Designing a minibinder for an Acetobacter DUF2147 protein

The target is a DUF2147 domain-containing protein from Acetobacter, and the sequence used may be one domain of it.

Target sequence: MYKHAFSSFITALLLAWGSIPSHAYAQSASTPTITGQWITEDGKGVFDIHTCGDKMCGNLVGLNLTQDEEASGRRKTECNLQMLKGFHPMEDRHDHWKGHIFDPQSKNTYDAIIWVAEDGSLKLHGFLGLELFGRTDTWQPFHGHIGNNCRINS

Starting binder, 93 residues: NEDDEERRRRFRRKLRRLQRSLLRLAEEQQDEELAEAIRRIFDRAEEYAEEHPLSEEEQQKILAFLRKFRAGVAAGLGNSPSMQQFLALFAPQ

The two are predicted to dock like this:
Amino acid sequence: MYKHAFSSFITALLLAWGSIPSHAYAQSASTPTITGQWITEDGKGVFDIHTCGDKMCGNLVGLNLTQDEEASGRRKTECNLQMLKGFHPMEDRHDHWKGHIFDPQSKNTYDAIIWVAEDGSLKLHGFLGLELFGRTDTWQPFHGHIGNNCRINS
Amino acid sequence: NEDDEERRRRFRRKLRRLQRSLLRLAEEQQDEELAEAIRRIFDRAEEYAEEHPLSEEEQQKILAFLRKFRAGVAAGLGNSPSMQQFLALFAPQ
């Protein structure tokens, strides 16, 4: 079970509605590049990354669940859950943010670094202790619609 | 330079020694999944060392972390919550 928890967490993690327009909230300075809605690599989750005080946070706002996952109650538990917490700009790396990601399935919290690559994708590197002991997920900008109850393109 | 290259070779030798020790423990425990995780962990450490110039301090931090990992495996703590959290980072995708 431990062998799939992080992969399931990163790739199965999902969503948001009502994306906060990144331009509106960064009008006085450049908008943080990680702002906006991002769909996970496997298409099962959409995260809304936004400012929260002087840091950045991210809520799971879109969920694409299998029938078994629906029956397990994950939609109620995970819809709009804040899973990305406490991301602050890194002093040693331009346009990189460091914080934490919470996996509701395992209840584990990982250190994480997020940034937007040159191709426009978001990279999330989750790790423990040292950065090398981690894995990187790639998320894409999400331009679709989030319906009621975190339903993707509904 | 030559001193940096020798330091890198010595570091890689220490990694391989630790890996062999851990693989023996996984074999003794008949835990194939742990053995595969160990291989992935050390492949990552080797790749990281190839791509990043590491100071002596950074090398020592990596080795100290991996020695703690080995101590946990040797003590039979492979199923502990903290060990399972760590191993999940290296599960196959």

The site comprises the target's strand residues Asn108, Tyr110, Gly126, Phe127 and Arg135 and a largely hydrophobic loop: Leu128, Gly129, Leu130, Leu132, Phe133 and Gly134. The starting binder meets it with helices 2, 3 and 4 and its tail, and also touches the target's N-terminus.

All structures and effects here come from computer prediction, not measurement. Each trial alters the template, meaning the best design so far, and is compared with it.

Trial 1. The replacement E33A makes little difference to the calculation. Binder Glu33, in helix 2, forms a salt bridge with target Lys3, whereas alanine has no charge and makes no lasting contact. The bridge seems dispensable, as exposed ion pairs often are. The template is unchanged.

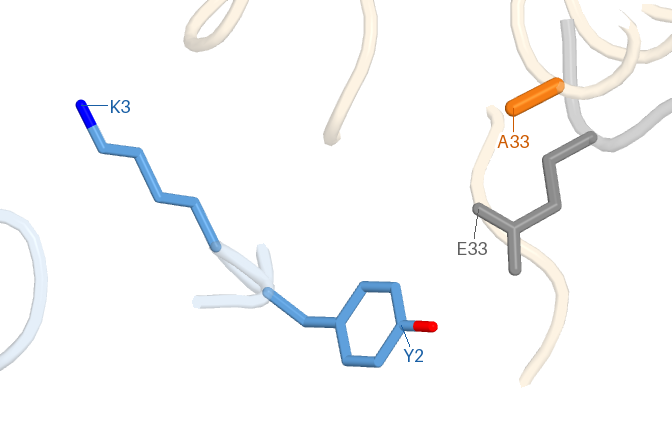
E33A near target Tyr2 and Lys3, with the old side chain gray, the new one orange and target residues blue. These views use one predicted model apiece and draw its polar contacts as dashes; only those that persist from model to model count as bonds in the text.

Trial 2. E33R is predicted to leave binding about the same. Reversing the charge also removes the bridge to target Lys3, and arginine finds no steady partner. With both a neutral and a positive residue tolerated, this position appears peripheral. The template keeps Glu33.

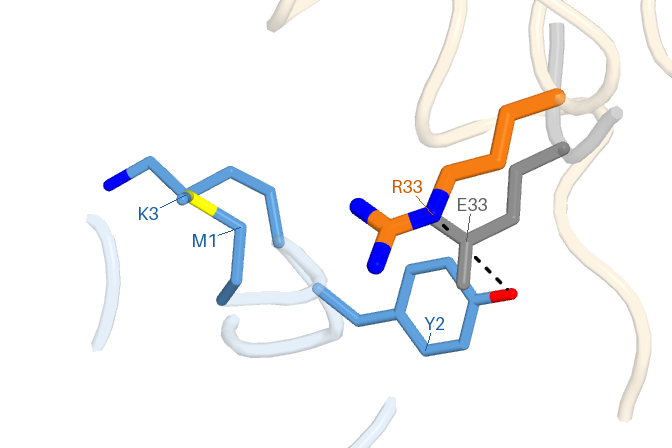
E33R near target Met1, Tyr2 and Lys3.

Trial 3. I62L with F90Y is strongly disfavored by the calculation. In the template, Ile62 in helix 3 rests against target Leu130 and Leu132, and Phe90 in helix 4 against target Phe133. The variant has no reliable placement on the target. Shifted branching or a hydroxyl among nonpolar groups could each disturb the fit, but the two cannot be separated, and neither is kept.

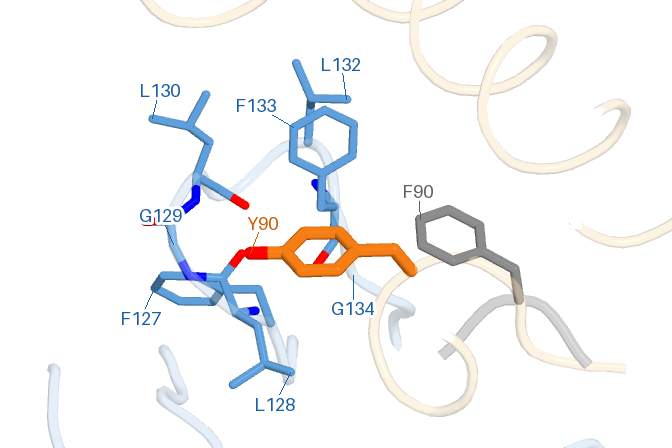
F90Y laid onto the template's pose, beside target Leu128, Leu132 and Phe133.

Trial 4. L87Q with F90I is predicted to weaken binding greatly. Both lie in helix 4, where Leu87 contacts target Tyr2 and Phe90 contacts target Phe133. Glutamine makes the first position polar, and isoleucine takes the aromatic ring from the second. The model cannot dock this variant with confidence, so new contacts are unknown. The pair is discarded.

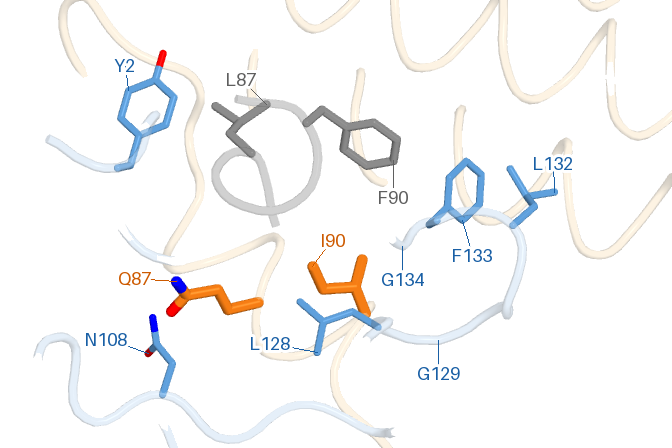
F90I and L87Q laid onto the template's pose, near target Tyr2, Leu128 and Phe133.

Trial 5. The calculation heavily disfavors Q85A with F90L. Binder Gln85, in helix 4, lies against target Asn108, Tyr110 and Leu128 and hydrogen bonds to the backbone of Thr109 and Tyr110. Alanine here retains only the Asn108 contact. Leu90 still reaches target Phe133 and adds Gly134, but lacks a ring. Either replacement could be responsible on this evidence, and the template stands.

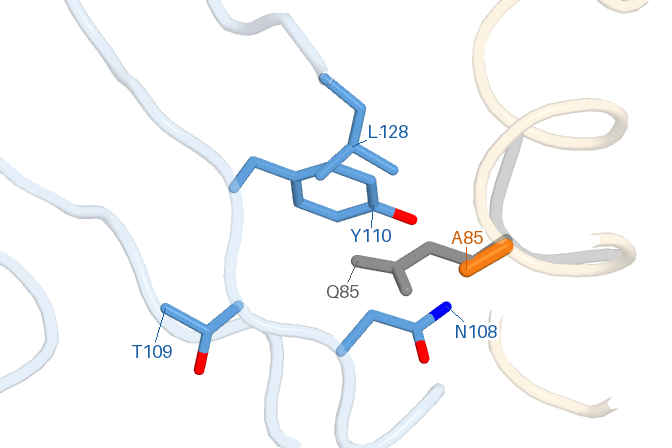
Q85A beside target Asn108, Thr109, Tyr110 and Leu128.

Trial 6. With I62M and L89S, predicted binding is far weaker. Binder Leu89, in helix 4, nestles among target Phe6, Tyr110, Phe127, Leu128 and Gly134, a space that small, polar serine is unlikely to fill. Methionine puts a flexible chain where Ile62 meets the target's loop leucines. No dependable complex emerges to show which matters more, and both are dropped.

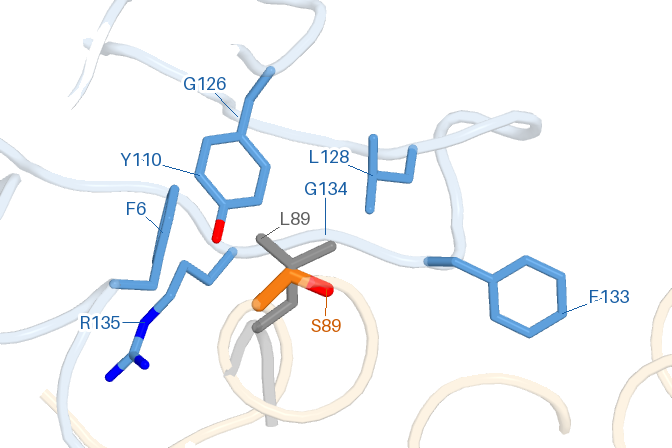
L89S laid onto the template's pose, among target Phe6, Tyr110, Leu128 and Gly134.

Trial 7. F65I with Q85E is disfavored by a wide margin in the calculation. Ile65, in helix 3, touches target Phe133 as phenylalanine does. Glu85 hydrogen bonds to target Asn108 but gives up glutamine's packing and backbone bonds. Binder Ile41, Phe86 and Leu89 also lose contacts, with target Phe133, Leu128 and Tyr110 respectively. The lost ring, the added charge or both may loosen the interface. Neither is adopted.

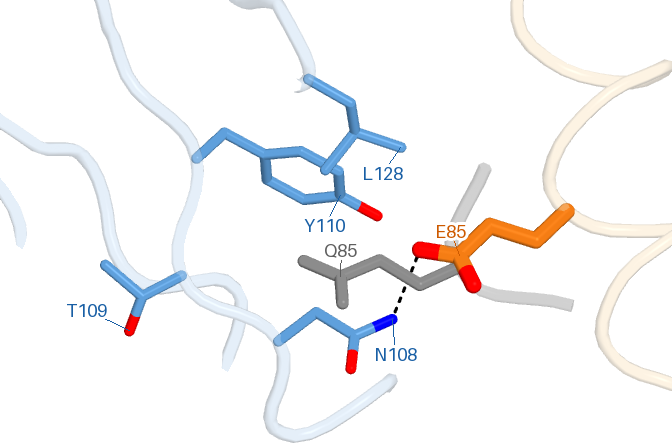
Q85E beside target Asn108, Thr109, Tyr110 and Leu128.

Trial 8. I62F is predicted to weaken binding sharply. Isoleucine fits against target Leu130 and Leu132, while the phenylalanine variant has no trustworthy docked structure. Because this replacement comes alone, it shows that hydrophobicity is not enough at position 62. Side-chain shape probably matters, and Ile62 stays.

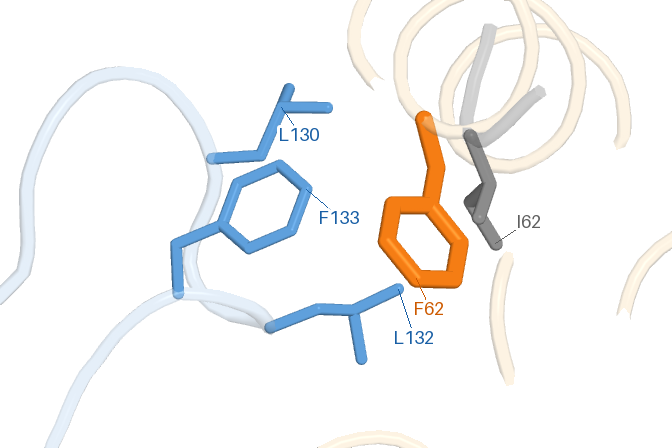
I62F beside target Leu130, Leu132 and Phe133.

Trial 9. The calculation strongly disfavors L87V. Valine loses leucine's contact with target Tyr2. Hydrogen bonds to the target's backbone also disappear, from binder Arg44 to Gly134, Gln85 to Tyr110 and Ala91 to Arg135. Valine is shorter and suits helices less well, so it may unsettle helix 4, although the local contact hardly explains such widespread losses. Leu87 is retained.

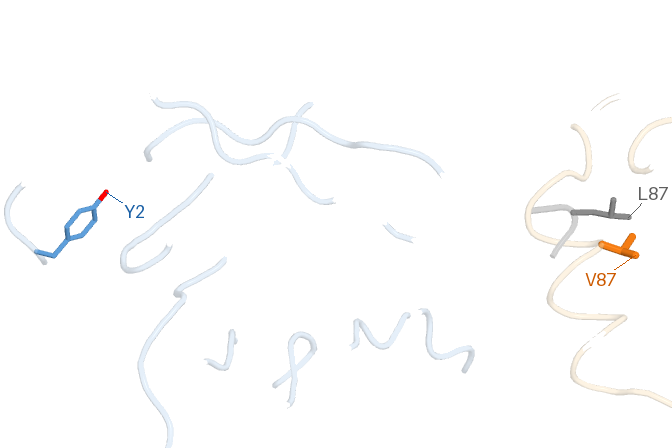
L87V near target Tyr2.

Trial 10. A45G with L89K brings a large predicted weakening of binding. Position 45, in helix 2, only grazes target Leu132 with either residue. Of leucine's hydrophobic partners, Lys89 keeps just target Leu128. The binder shifts, Tyr48 reaches target His125 and Glu131, and Arg44 loses its bond to target Gly134. A charge in a nonpolar pocket is a plausible cause, though glycine may also destabilize its helix. Both are rejected.

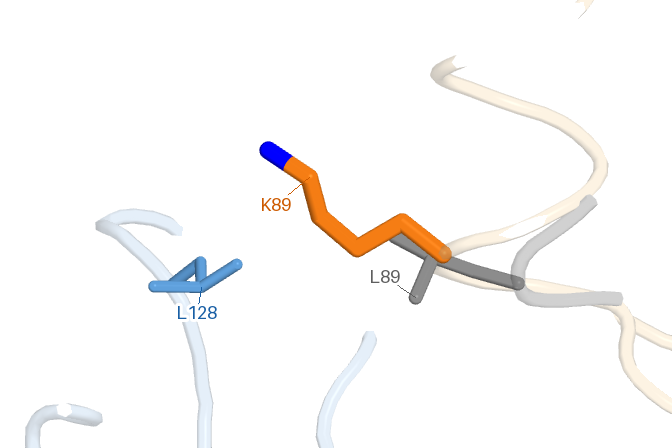
L89K beside target Leu128, with the old binder laid onto the new pose.

Trial 11. L34I is essentially neutral in the calculation. Binder Leu34, in helix 2, merely brushes target Tyr2, and isoleucine makes no consistent contact. Like its neighbor Glu33, it seems to contribute little to the interface. The template stays as it is.

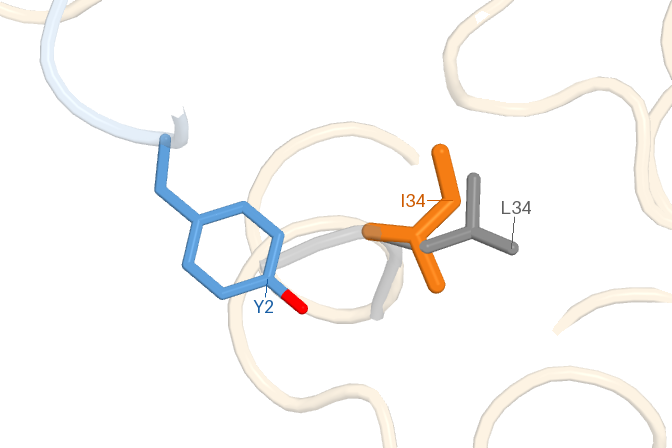
L34I near target Tyr2.

Trial 12. F65L is predicted to make binding much weaker. Leucine keeps the contact with target Phe133 and adds Leu130, while binder Ala45 gains target Leu132. However, binder Ile41 in helix 2 parts from target Phe133, as in the variant containing F65I. The ring of Phe65 may therefore help organize the packing around that residue, and it remains in the template.

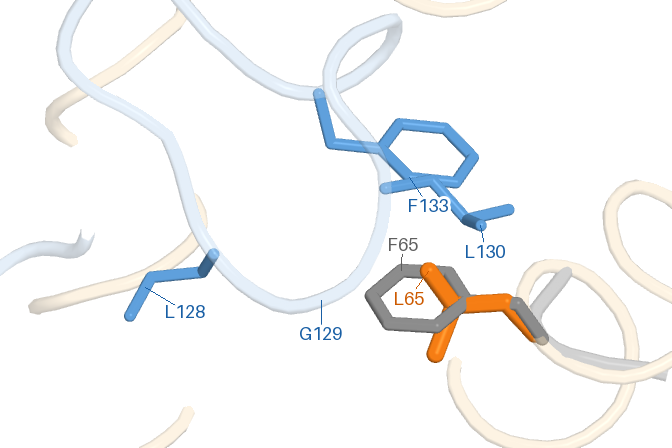
F65L beside target Leu128, Gly129, Leu130 and Phe133.

Trial 13. I62T with L87F is strongly disfavored by the calculation. Smaller, more polar threonine trades target Leu130 for Phe133 while keeping Leu132, and Phe87 fails to hold leucine's contact with target Tyr2. The binder moves, and Arg44 loses its packing against target Leu132 and its bond to Gly134. Both positions have already proved sensitive, so either could be at fault. Neither replacement goes forward.

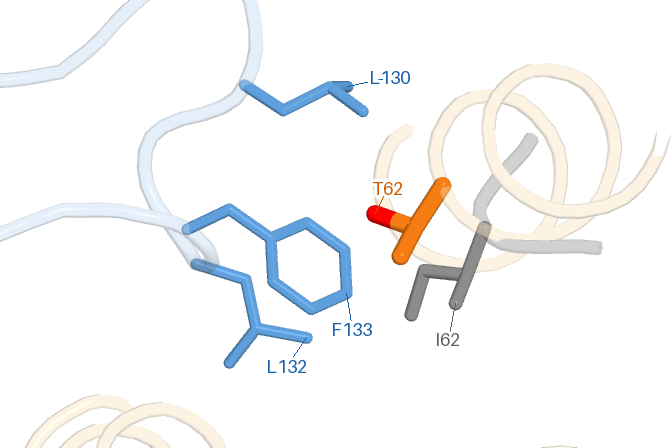
I62T beside target Leu130, Leu132 and Phe133.

Trial 14. Q85A alone leaves predicted binding roughly level. Alanine loses target Leu128 and the bond to Thr109, but keeps Asn108, Tyr110 and the backbone hydrogen bond to Tyr110. Binder Phe65 picks up target Leu128 and Gly129. The glutamine side chain thus appears unnecessary, which points to F90L, alone or in combination, as the problem in trial 5. The template keeps Gln85.

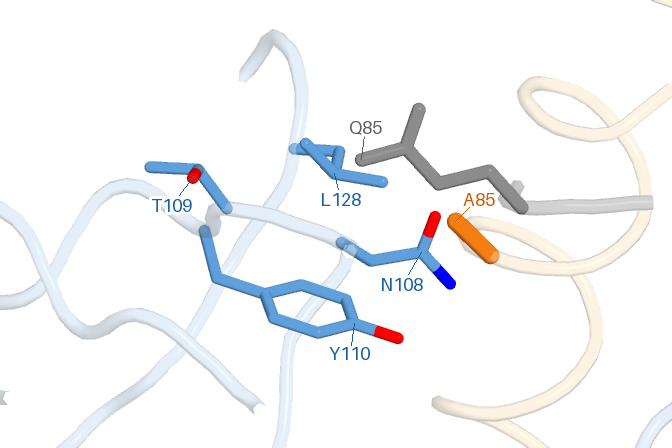
Q85A beside target Asn108, Thr109, Tyr110 and Leu128.

Trial 15. S82R with Q85A is favored by the calculation. Ala85 and Phe65 make the same contacts as in trial 14, while binder Leu89 loses target Gly134. Since Q85A alone is neutral, adding S82R makes the difference, at least alongside alanine. Neither serine nor arginine at this helix 4 position touches the target steadily, so contacts do not explain the gain. Both replacements enter the template.

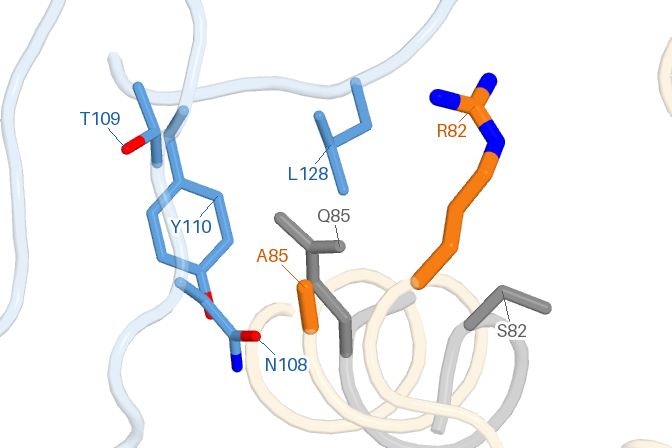
Q85A and S82R, with target Asn108, Thr109, Tyr110 and Leu128.

Trial 16. R44M with A85F is predicted to weaken binding severely. Binder Arg44, in helix 2, lies along target Leu132 and hydrogen bonds to the backbone of Leu132 and Gly134, bonds that methionine's side chain cannot donate. Phenylalanine may crowd the close approach of position 85 to target Asn108 and Tyr110. With no credible docking for the variant, both explanations remain conjecture. The template keeps Arg44 and Ala85.

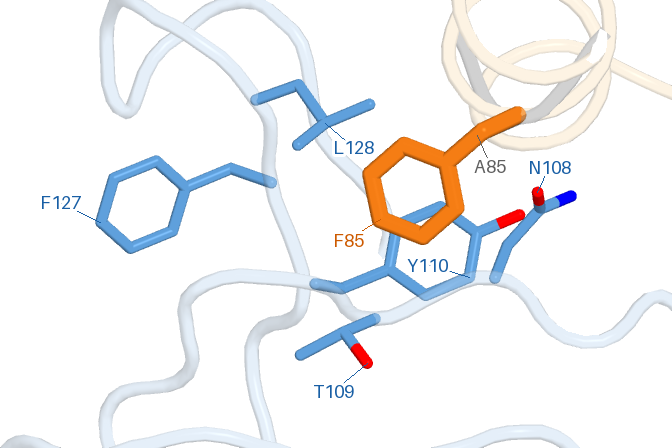
A85F laid onto the template's pose, beside target Asn108, Tyr110, Phe127 and Leu128.

Trial 17. Y48K is predicted to strengthen binding. Lysine in helix 2 lies against target Leu132 as tyrosine does, presumably using its hydrocarbon stem. Nearby, binder Ile62 moves from target Leu130 to Phe133, Phe65 moves from Leu128 to Leu130, and Phe86 loses Leu128. A slimmer, flexible side chain may let the target's loop settle better, and no new salt bridge appears. Lys48 joins the template.

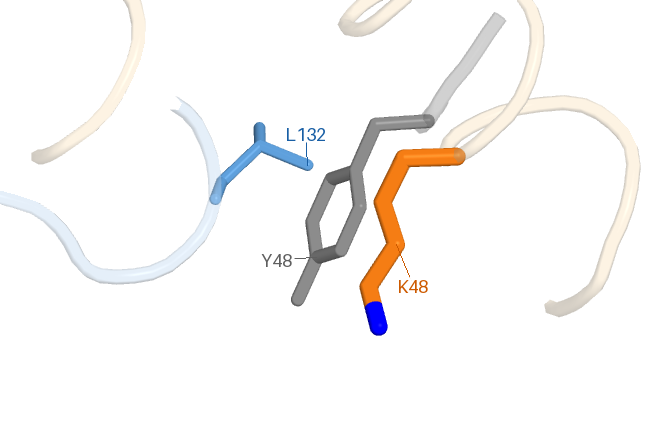
Y48K beside target Leu132.

Trial 18. E47D with K61E has no appreciable effect on predicted binding. Position 47, in helix 2, stays clear of the target with either acid. In helix 3, Glu61 rests against target Leu130, which lysine only skims, but this closer contact brings no evident benefit. The template is unchanged.

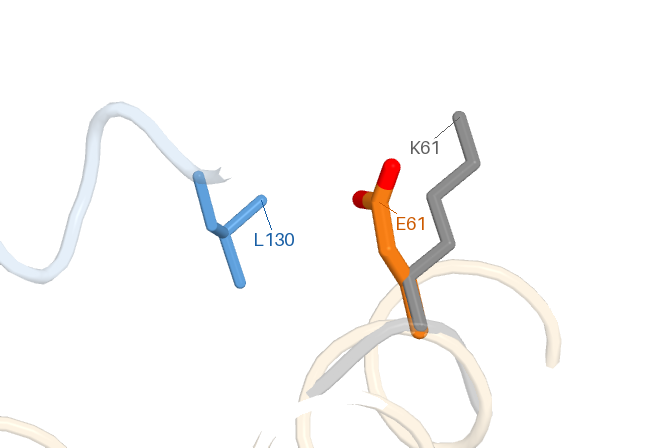
K61E beside target Leu130.

The best design overall is the template from trial 17, carrying Y48K, S82R and Q85A. The calculation favors it far above the starting binder and models its interface confidently.

Final sequence: NEDDEERRRRFRRKLRRLQRSLLRLAEEQQDEELAEAIRRIFDRAEEKAEEHPLSEEEQQKILAFLRKFRAGVAAGLGNSPRMQAFLALFAPQ

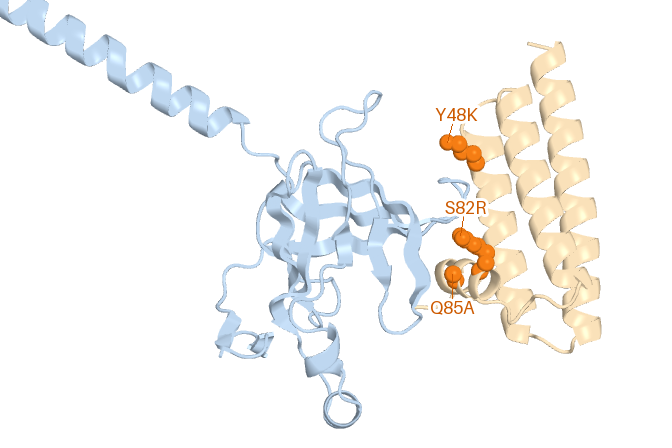
The whole final complex, with the target pale blue, the binder pale orange and side chains that differ from the start as orange spheres.

The predictions favor a binder that encloses target Phe133 in a closely fitted hydrophobic cluster, made here by Ile41, Ala45, Ile62, Phe65, Leu66, Phe86 and Phe90. Single replacements support isoleucine at 62 and an aromatic ring at 65. Phenylalanine also looks preferable at 90, though it is only ever changed in pairs. Likewise on paired evidence, position 89 seems to need a hydrophobic side chain against target Tyr110 and Phe127, and position 44 an arginine to bond with the backbone of target Leu132 and Gly134.

Around this core, the predictions favor lysine over tyrosine at 48 and arginine at 82 together with alanine at 85. Backbone hydrogen bonds link binder Ala85 to target Tyr110 and binder Ala91 to target Arg135. Leucine is worth keeping at 87, despite having no steady target contact in the final model, while positions 33, 34, 47 and 61 tolerate the replacements tried. The calculation argues against polar or charged groups in the hydrophobic cluster or at 89, and against assuming that one hydrophobic side chain can stand in for another.